The target is an E3 ubiquitin-protein ligase from Clupeocephala, possibly a single domain of it.

Target sequence: MGSEQSKEKMYCTRYLNGNGPPSLADQAENGTSGHQINSKIVNGNQPDDGQMSITHLTRNVEGYPDCDTIQINFEFDDGIQTDKHPNPGQKYYGLKTVAFVPLNHQGTKVYRLLEIAFNHKLLFTVATTSTGEERVTFADIPLKTKESGGHDSFSYPDPNYLKTVKKILKSKGIE

Starting minibinder sequence: QSKEEIIAELERERKRIEQEFWQLIRRNAEADAGEDDEEEDERIDRELRKELREIRKRLDEIEELLKELSQ

Predicted complex (target, then binder):
């Protein structure tokens, strides 16, 4: 827990947590929370107890030098598989991970669409890893988990990622 | 005005500014740029950067005051 993290955390982390929108905005828009589940969208099998929050980073991801970054935080506890998972009744290990989008017009659109996908249980699933572990894993919606480094599907730079993920999300009814 | 009252007032103002940040992000995500309108998208980005800088400045001022009051 370095002091450099404390400098970045002051920018809205507490009030942008996916567990609860800002309290005044929620009260003024009572129906907003009520429709975050869209009936046109077929829900996935992501565990229900997952947590999503965001952190504002005052640094860029590679490929977007003119803007800050939204870090999206995901947390899942260990749990027990249900009928919608491969091995009902078996334990699975949780996951703590992050994803990044640039803090610009297209990045903020992608962030909102990812939030909708998370609420519809579509970003993660439970699967058996190559090492035999039953655990929370990424589903079929691509996330960028590395700010730089180049050439795999998890890293920036990727000039087509924002457009591509929007198309994938649209194909699932998220727009 | 007591030191504790001043701190509470600053913390309330910080929360209001953080709510403005959230509202700015929502409005930006909902802004309608025409398809293939890169000029409008860039204009929206310039406006976003300006507003984020103003929010950053106001938050930094509050954090500086809170730091001074904790000494």
């Amino acid at each position: 827990m370095g002091s450099e993290q404390s400098k970045e955390k002051m920018y809205c982390t507490r009030y942008l947590n996916g567990n609860g929108p800002p309290s005044l905005a929620d009260q003024a828009e009572n129906g907003t929370s009520g429709h975050q589940i869209n009936s046109k969208i077929v829900n996935g099998n992501q565990p229900d107890d997952g947590q999503m929050s965001i952190t504002h980073l005052t640094r860029n991801v590679e490929g977007y030098p003119d803007c800050d970054t939204i870090q999206i935080n995901f947390e899942f506890d260990d749990g027990i598989q249900t009928d919608k998972h491969p091995n009902p009744g078996q334990k699975y290990y949780g996951l703590k991970t992050v994803a990044f989008v640039p803090l610009n017009h297209q990045g903020t659109k992608v962030y909102r669409l990812l939030e909708i996908a998370f609420n519809h249980k579509l970003l993660f699933t439970v699967a058996t890893t190559s090492t035999g572990e039953e655990r929370v894993t990424f589903a079929d919606i691509p996330l960028k988990t590395k700010e730089s480094g180049g050439h795999d599907s998890f890293s920036y730079p990727d000039p087509n990622y924002l457009k591509t993920v929007k198309k994938i999300l649209k194909s699932k009814g998220i727009e | 005005q007591s030191k504790e009252e001043i701190i509470a007032e600053l913390e309330r103002e910080r929360k209001r500014i953080e709510q403005e940040f959230w509202q700015l992000i929502r409005r930006n995500a909902e802004a309608d740029a025409g398809e293939d309108d890169e000029e409008e998208d860039e204009r929206i980005d310039r406006e976003l950067r300006k507003e984020l800088r103003e929010i950053r400045k106001r938050l930094d001022e509050i954090e500086e005051l809170l730091k001074e009051l904790s000494q």

All structures and binding effects here are computed predictions, not experimental measurements.

## Design 1: Ala33Val, Leu59Ala

With Ala33Val and Leu59Ala in the binder, the complex is predicted to form about as readily as before. Loop position 33 stops grazing target His105, and binder Ala31 loses its backbone hydrogen bond to that histidine. The pose shifts, and Ala59 on the second helix meets target Tyr15, perhaps compensating. The starting sequence remains the parent.

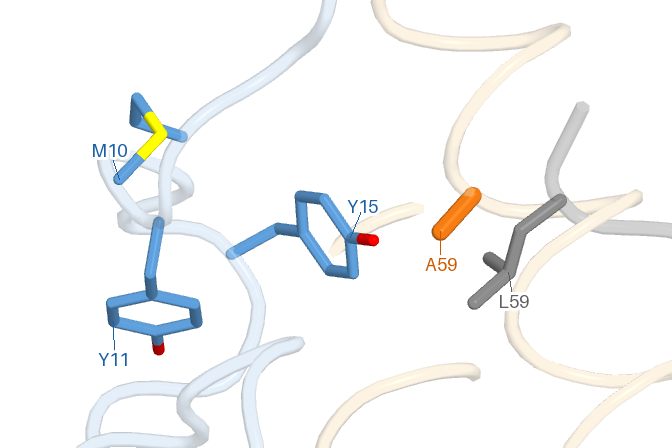
Leu59Ala near target Met10, Tyr11 and Tyr15, with the old side chain gray, the new one orange and target residues blue. Only one of the repeated predictions is pictured each time, with dashes for its possible hydrogen bonds; a bond that most other predictions lack is treated as absent in the text.

## Design 2: Gln19Tyr

Gln19Tyr, on the first helix, is predicted to make a better binder, and this becomes the parent. Neither side chain holds a steady contact with the target, so the gain has no direct explanation. The binder does resettle, bringing its Asn28 against target Thr108.

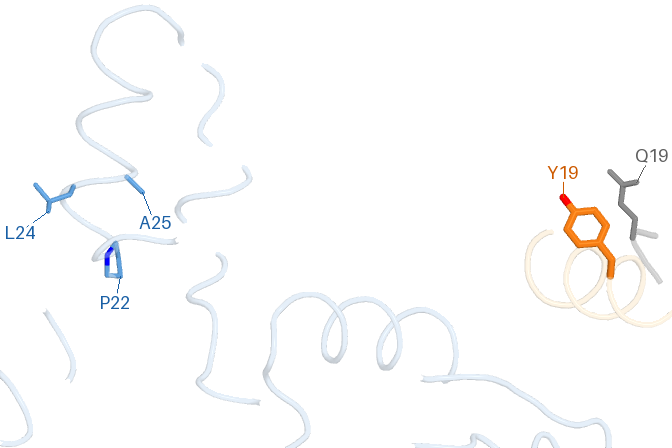
Gln19Tyr with target Pro22, Leu24 and Ala25.

## Design 3: Ala33Val

Ala33Val alone is expected to lower affinity, and is dropped. The larger valine rests on target His105, which alanine only brushes, and binder Trp22 picks up target Gly20. These added contacts do not account for the loss, a reminder that touching more need not help.

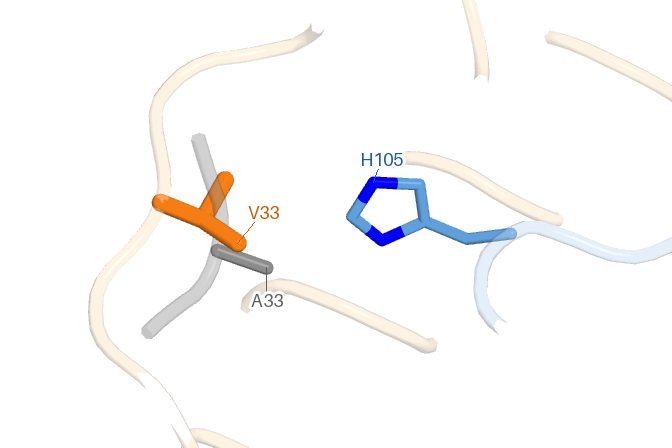
Ala33Val beside target His105, with the parent overlaid on the new pose.

## Design 4: Trp22Phe, Ala29Phe

Compared with the parent, Trp22Phe and Ala29Phe on the first helix give roughly equivalent predicted binding. Position 22 moves from target Ile54 to Gly20. Where Ala29 sits against target Thr108 and Arg112, the bulky phenylalanine only skims His105, and binder Asn28 loses its hydrogen bonds. New contacts in the shifted pose, including binder Ile25 on target Ile54, may offset this. The parent stays.

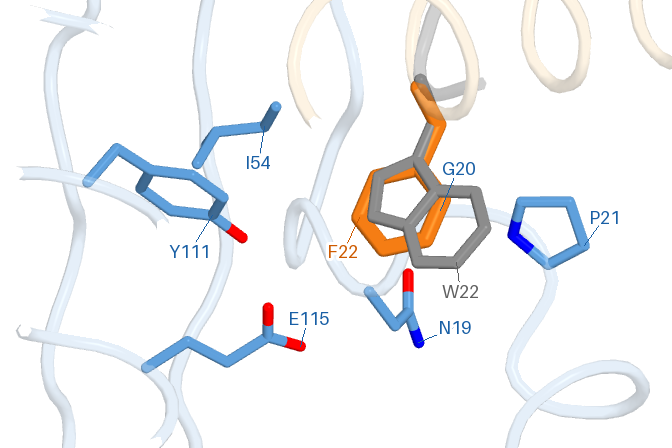
Trp22Phe near target Gly20, Ile54 and Tyr111, with the parent overlaid on the new pose.

## Design 5: Phe21Leu, Asp41Tyr, Leu48Ser

If the binder takes Phe21Leu, Asp41Tyr and Leu48Ser, the complex is predicted to form far less readily, and no reliable pose emerges. In the parent, which is kept, Phe21 covers target Ile54, His56 and Leu103, Leu48 meets target Leu103 and Asn104, and Asp41 hydrogen-bonds to target Gln106. Stripping hydrophobic cover from Leu103 is a plausible cause, though the substitutions cannot be separated.

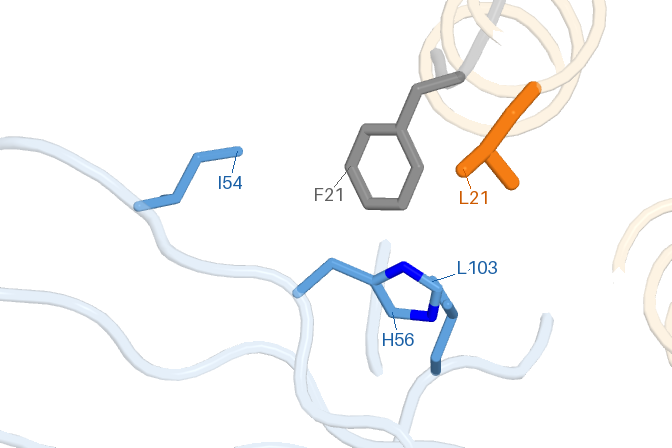
Phe21Leu with target Ile54, His56 and Leu103.

## Design 6: Ile44Val

Ile44Val, on the second helix, is modelled as a far worse binder and is discarded. Valine is just one carbon smaller and still touches target His105, but the pose moves and binder Asn28 no longer packs against target Thr108. The full isoleucine may help seat the binder, although such modest contact changes hardly explain so large a penalty.

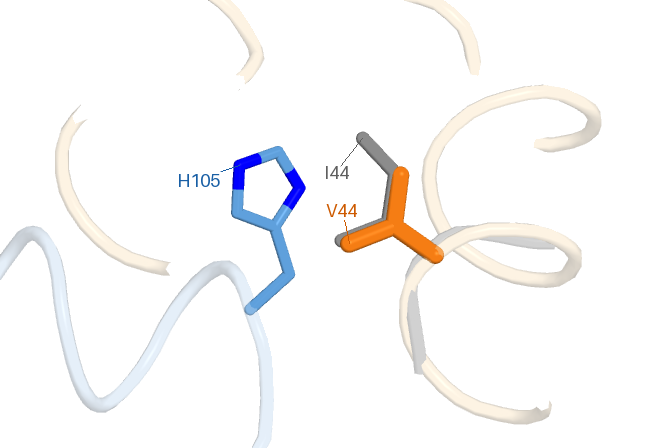
Ile44Val beside target His105, with the parent overlaid on the new pose.

## Design 7: Phe21Leu, Leu48Phe

Phe21Leu with Leu48Phe is expected to reduce affinity, so the parent stands. Leu21 keeps target His56 but lets go of Ile54 and Leu103. Phe48 holds target Leu103 and Asn104 and reaches Thr108, while binder Asn28 and Ala29 each lose an interaction with that threonine. Apparently a ring on the second helix cannot stand in for the ring on the first.

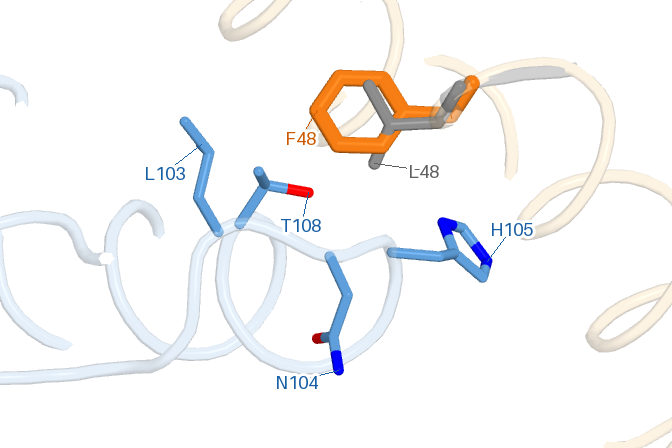
Leu48Phe among target Leu103, Asn104, His105 and Thr108, with the parent overlaid on the new pose.

## Design 8: Phe21Leu, Ile25Gln, Asp41Ala

Relative to the parent, Phe21Leu, Ile25Gln and Asp41Ala produce much looser predicted binding, with no dependable placement on the target. Binder Ile25 normally lies against target Ile70, Thr108 and Tyr111, a largely nonpolar surface that probably suits an amide poorly. The Phe21 ring and the hydrogen-bonding carboxylate of Asp41 go too, so the blame may be shared. None is kept.

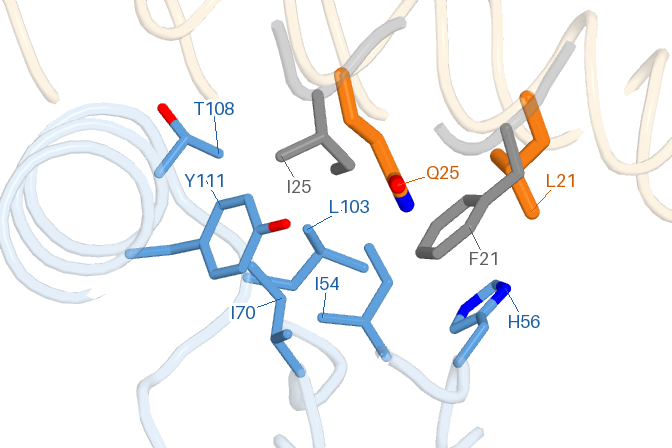
Ile25Gln and Phe21Leu, laid onto the parent's pose, near target Ile54, Ile70, Leu103 and Tyr111.

## Design 9: Glu18Tyr, Ala31Ile, Leu52Ala

With Glu18Tyr, Ala31Ile and Leu52Ala, the complex is predicted to form more readily. Glu18 has no lasting partner, whereas tyrosine lies against target Thr55 and hydrogen-bonds to the His56 backbone. In the loop, Ile31 turns a glancing contact with target His105 into a backbone hydrogen bond. Ala52 gives up most of leucine's contact with target Leu103.

In the shifted pose, binder Trp22 hydrogen-bonds to target Glu115, and binder Arg56 to the backbone of target His56. No substitution can be credited alone, and all three pass into the new parent.

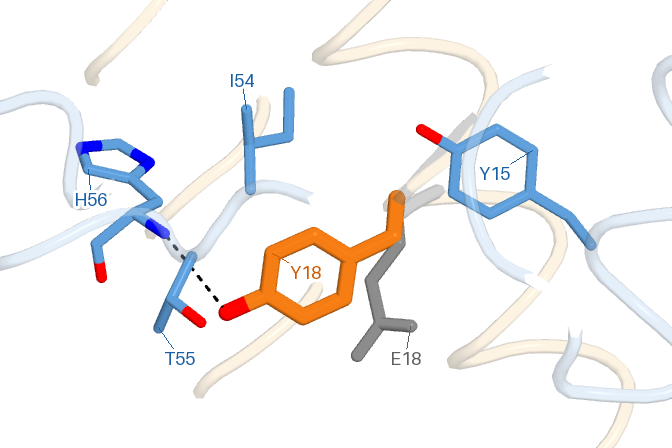
Glu18Tyr near target Tyr15, Thr55 and His56, with the previous parent overlaid on the new pose.

## Design 10: Asn28Thr, Arg56Asn

Asn28Thr with Arg56Asn makes a better binder in the prediction, and both carry forward. Thr28, late in the first helix, retains the packing against target His105 and Thr108 but loses the hydrogen bond to Thr108. Asn56, on the second helix, still touches target His56 but gives up the bond to its backbone and the contact with Thr58. The benefit may arise elsewhere: binder Lys15 and Tyr18 now meet target Tyr11, and binder Ala29 gains a backbone hydrogen bond to target Lys109.

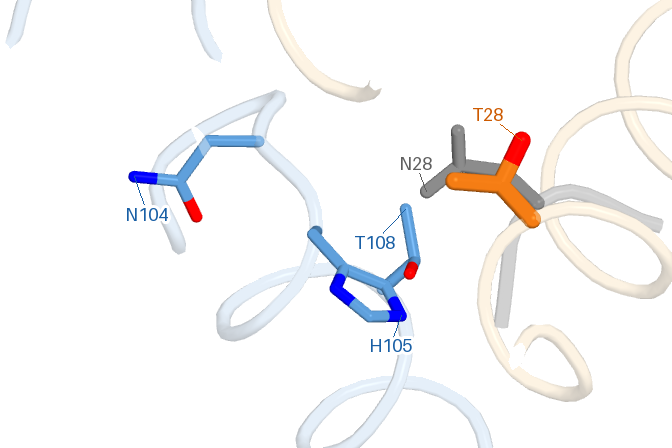
Asn28Thr with target Asn104, His105 and Thr108.

## Design 11: Lys15Asp, Trp22Leu

Lys15Asp and Trp22Leu are expected to leave affinity about intact. Position 15 trades contacts with target Tyr11 and Tyr15 for a salt bridge to target Arg14. Leu22 keeps target Ile54 and Tyr111 but loses Pro21 and the hydrogen bond to Glu115, which pairs with binder Arg26 instead. Charge pairing seems to balance lost packing, and the parent is unchanged.

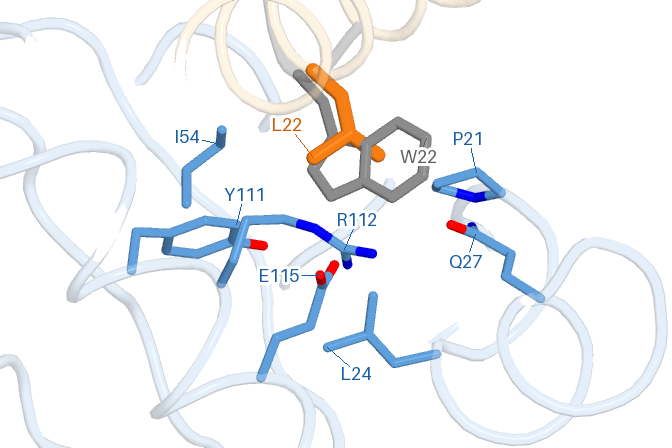
Trp22Leu among target Pro21, Ile54, Tyr111 and Glu115.

## Design 12: Arg14Met, Arg16Lys

Against the parent, Arg14Met and Arg16Lys yield similar computed binding, and neither is adopted. As the pose shifts, position 14 on the first helix leaves target Tyr11 for Tyr15, while position 16 stays uninvolved. Binder Lys15 and Tyr19 lose some packing, suggesting that this edge of the interface tolerates rearrangement.

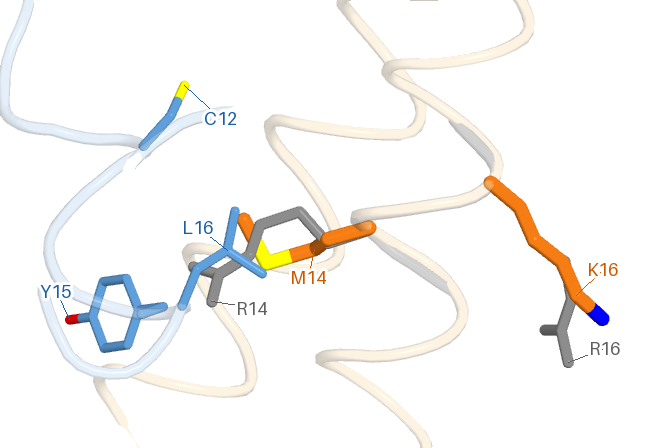
Arg14Met and Arg16Lys with target Cys12, Tyr15 and Leu16, the parent overlaid on the new pose.

## Design 13: Phe21His, Leu48Ser

If the binder undergoes Phe21His and Leu48Ser, the complex is predicted to form far less readily, and its geometry becomes uncertain. Both original side chains converge on target Leu103, and both replacements are smaller and more polar. Binder Asp41 is untouched this time, which strengthens the case that this hydrophobic pair anchors the interface. The parent is retained.

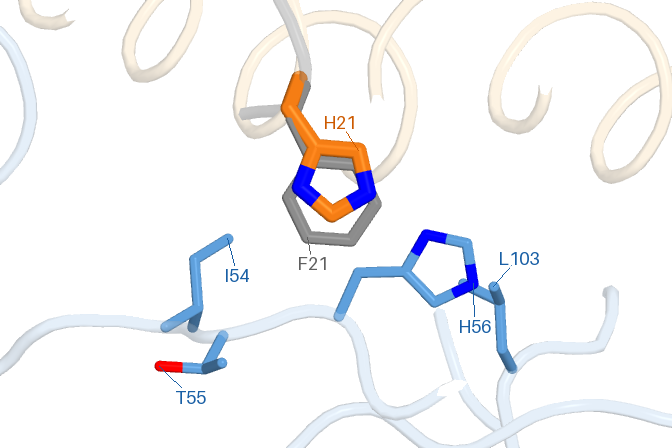
Phe21His, laid onto the parent's pose, with target Ile54, Thr55, His56 and Leu103.

## Design 14: Lys15Val

Lys15Val is probably neutral for predicted binding, and is not taken up. Lysine's long chain lies along target Tyr11 and Tyr15, while valine scarcely reaches the latter. Binder Tyr19 also stops packing against target Tyr15, so these contacts appear dispensable.

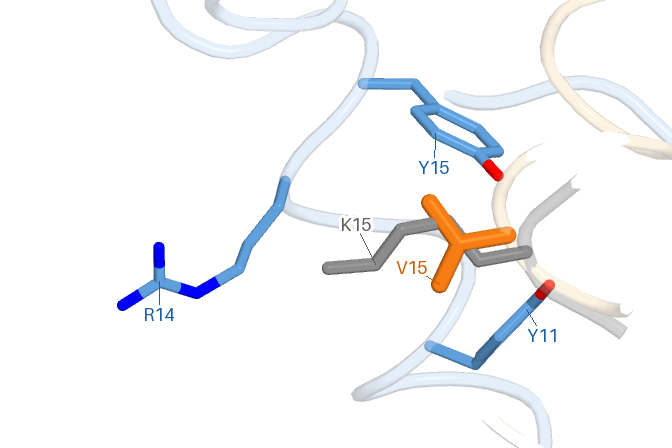
Lys15Val with target Tyr11, Arg14 and Tyr15.

## Design 15: Arg12Lys, Arg14Gln, Glu63Val

Arg12Lys, Arg14Gln and Glu63Val are expected to leave affinity much as it is. Position 12 loses a faint contact with target Tyr11, and position 14 moves from that ring to target Cys12. On the second helix, Val63 reaches target Glu8, which glutamate does not. This looks like an even exchange of peripheral contacts, and the parent stays.

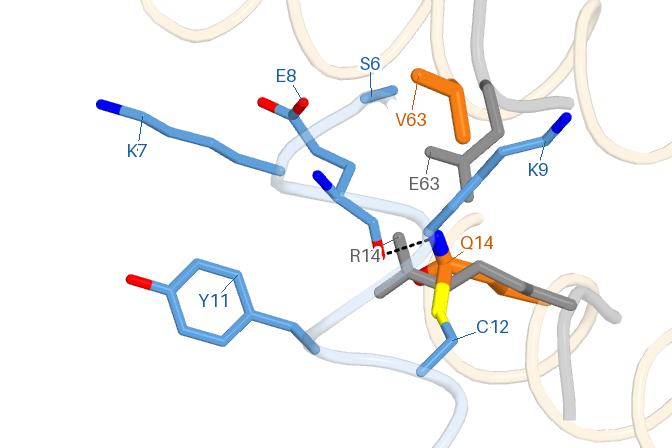
Arg14Gln and Glu63Val near target Glu8, Tyr11 and Cys12.

## Design 16: Glu63Leu

Glu63Leu produces modelled binding about equal to the parent's, and is left behind. Neither residue engages the target steadily, so the added hydrophobic surface presumably has nothing to bury. The pose shifts and some packing lapses, including binder Arg53 on target Thr58, at no evident cost.

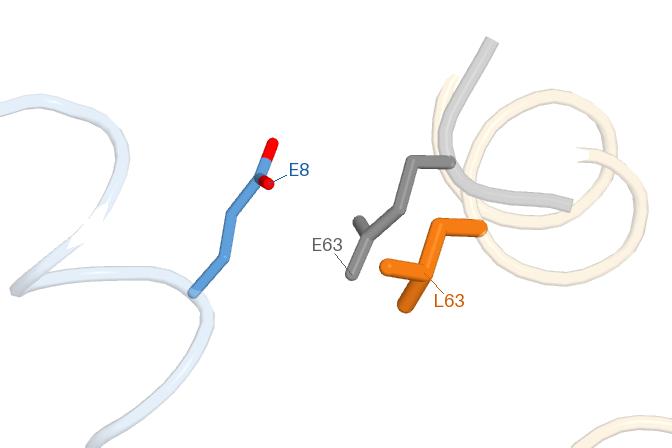
Glu63Leu with target Glu8.

## Design 17: Phe21Tyr, Leu48Glu, Ala52Asp

With Phe21Tyr, Leu48Glu and Ala52Asp, the complex is predicted to form far less readily, and the binder cannot be placed with confidence. The parent's Phe21 and Leu48 cover target Leu103, and its Ala52 makes a backbone hydrogen bond to target His56. Burying a hydroxyl and two carboxylates here would probably be costly, though their separate effects are unknown. None is carried forward.

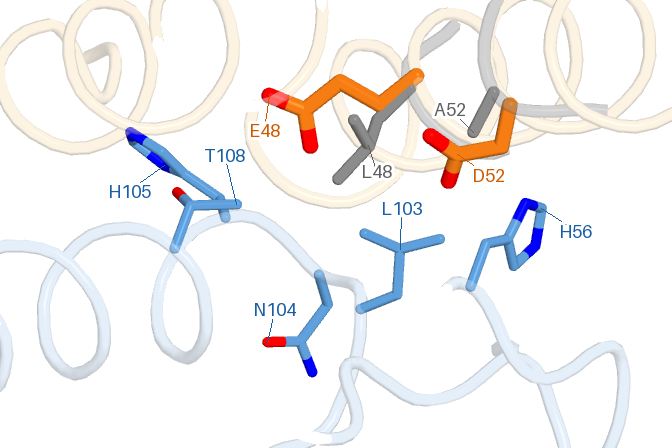
Leu48Glu and Ala52Asp, laid onto the parent's pose, near target His56, Leu103 and Asn104.

## What the target wants

The best overall is design 10, predicted to bind far better than the start. It carries Glu18Tyr, Gln19Tyr, Asn28Thr, Ala31Ile, Leu52Ala and Arg56Asn.

Final sequence: QSKEEIIAELERERKRIYYEFWQLIRRTAEIDAGEDDEEEDERIDRELRKEAREINKRLDEIEELLKELSQ

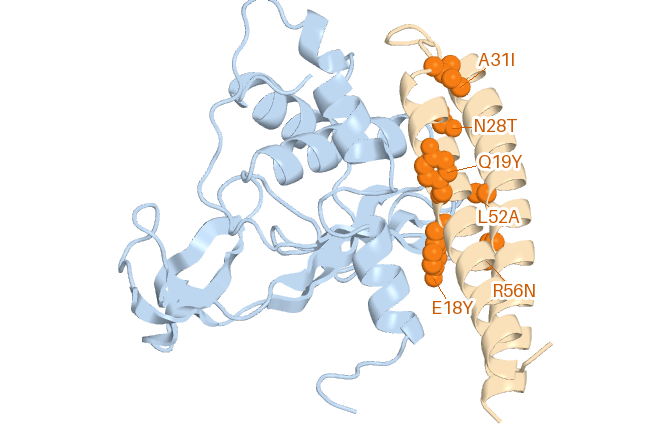
The final complex, with the target pale blue, the binder pale orange and side chains that differ from the start as orange spheres.

The predictions favor a hydrophobic center, with binder Phe21, Ile25 and Leu48 covering target Ile54, His56, Ile70, Leu103 and Tyr111. Beside it, target His105 is held by binder Thr28, Ile31, Asp41, Ile44 and Asp45 through packing and hydrogen bonds, and isoleucine is strongly preferred to valine at 44. The binder's small Ala29 fits closely against target Thr108 and Lys109.

Tyrosines at binder positions 18 and 19 extend the final interface over target Tyr11, Tyr15 and Pro22, though only Tyr19 is tested alone. Shorter side chains at 52 and 56 also accompany predicted gains, while positions 12, 14, 15, 16, 22 and 63 tolerate the substitutions tried.

The predictions argue against valine alone at binder position 33, trimming Ile44, swapping the residues at 21 and 48, and combinations that put polar or charged side chains into the hydrophobic center.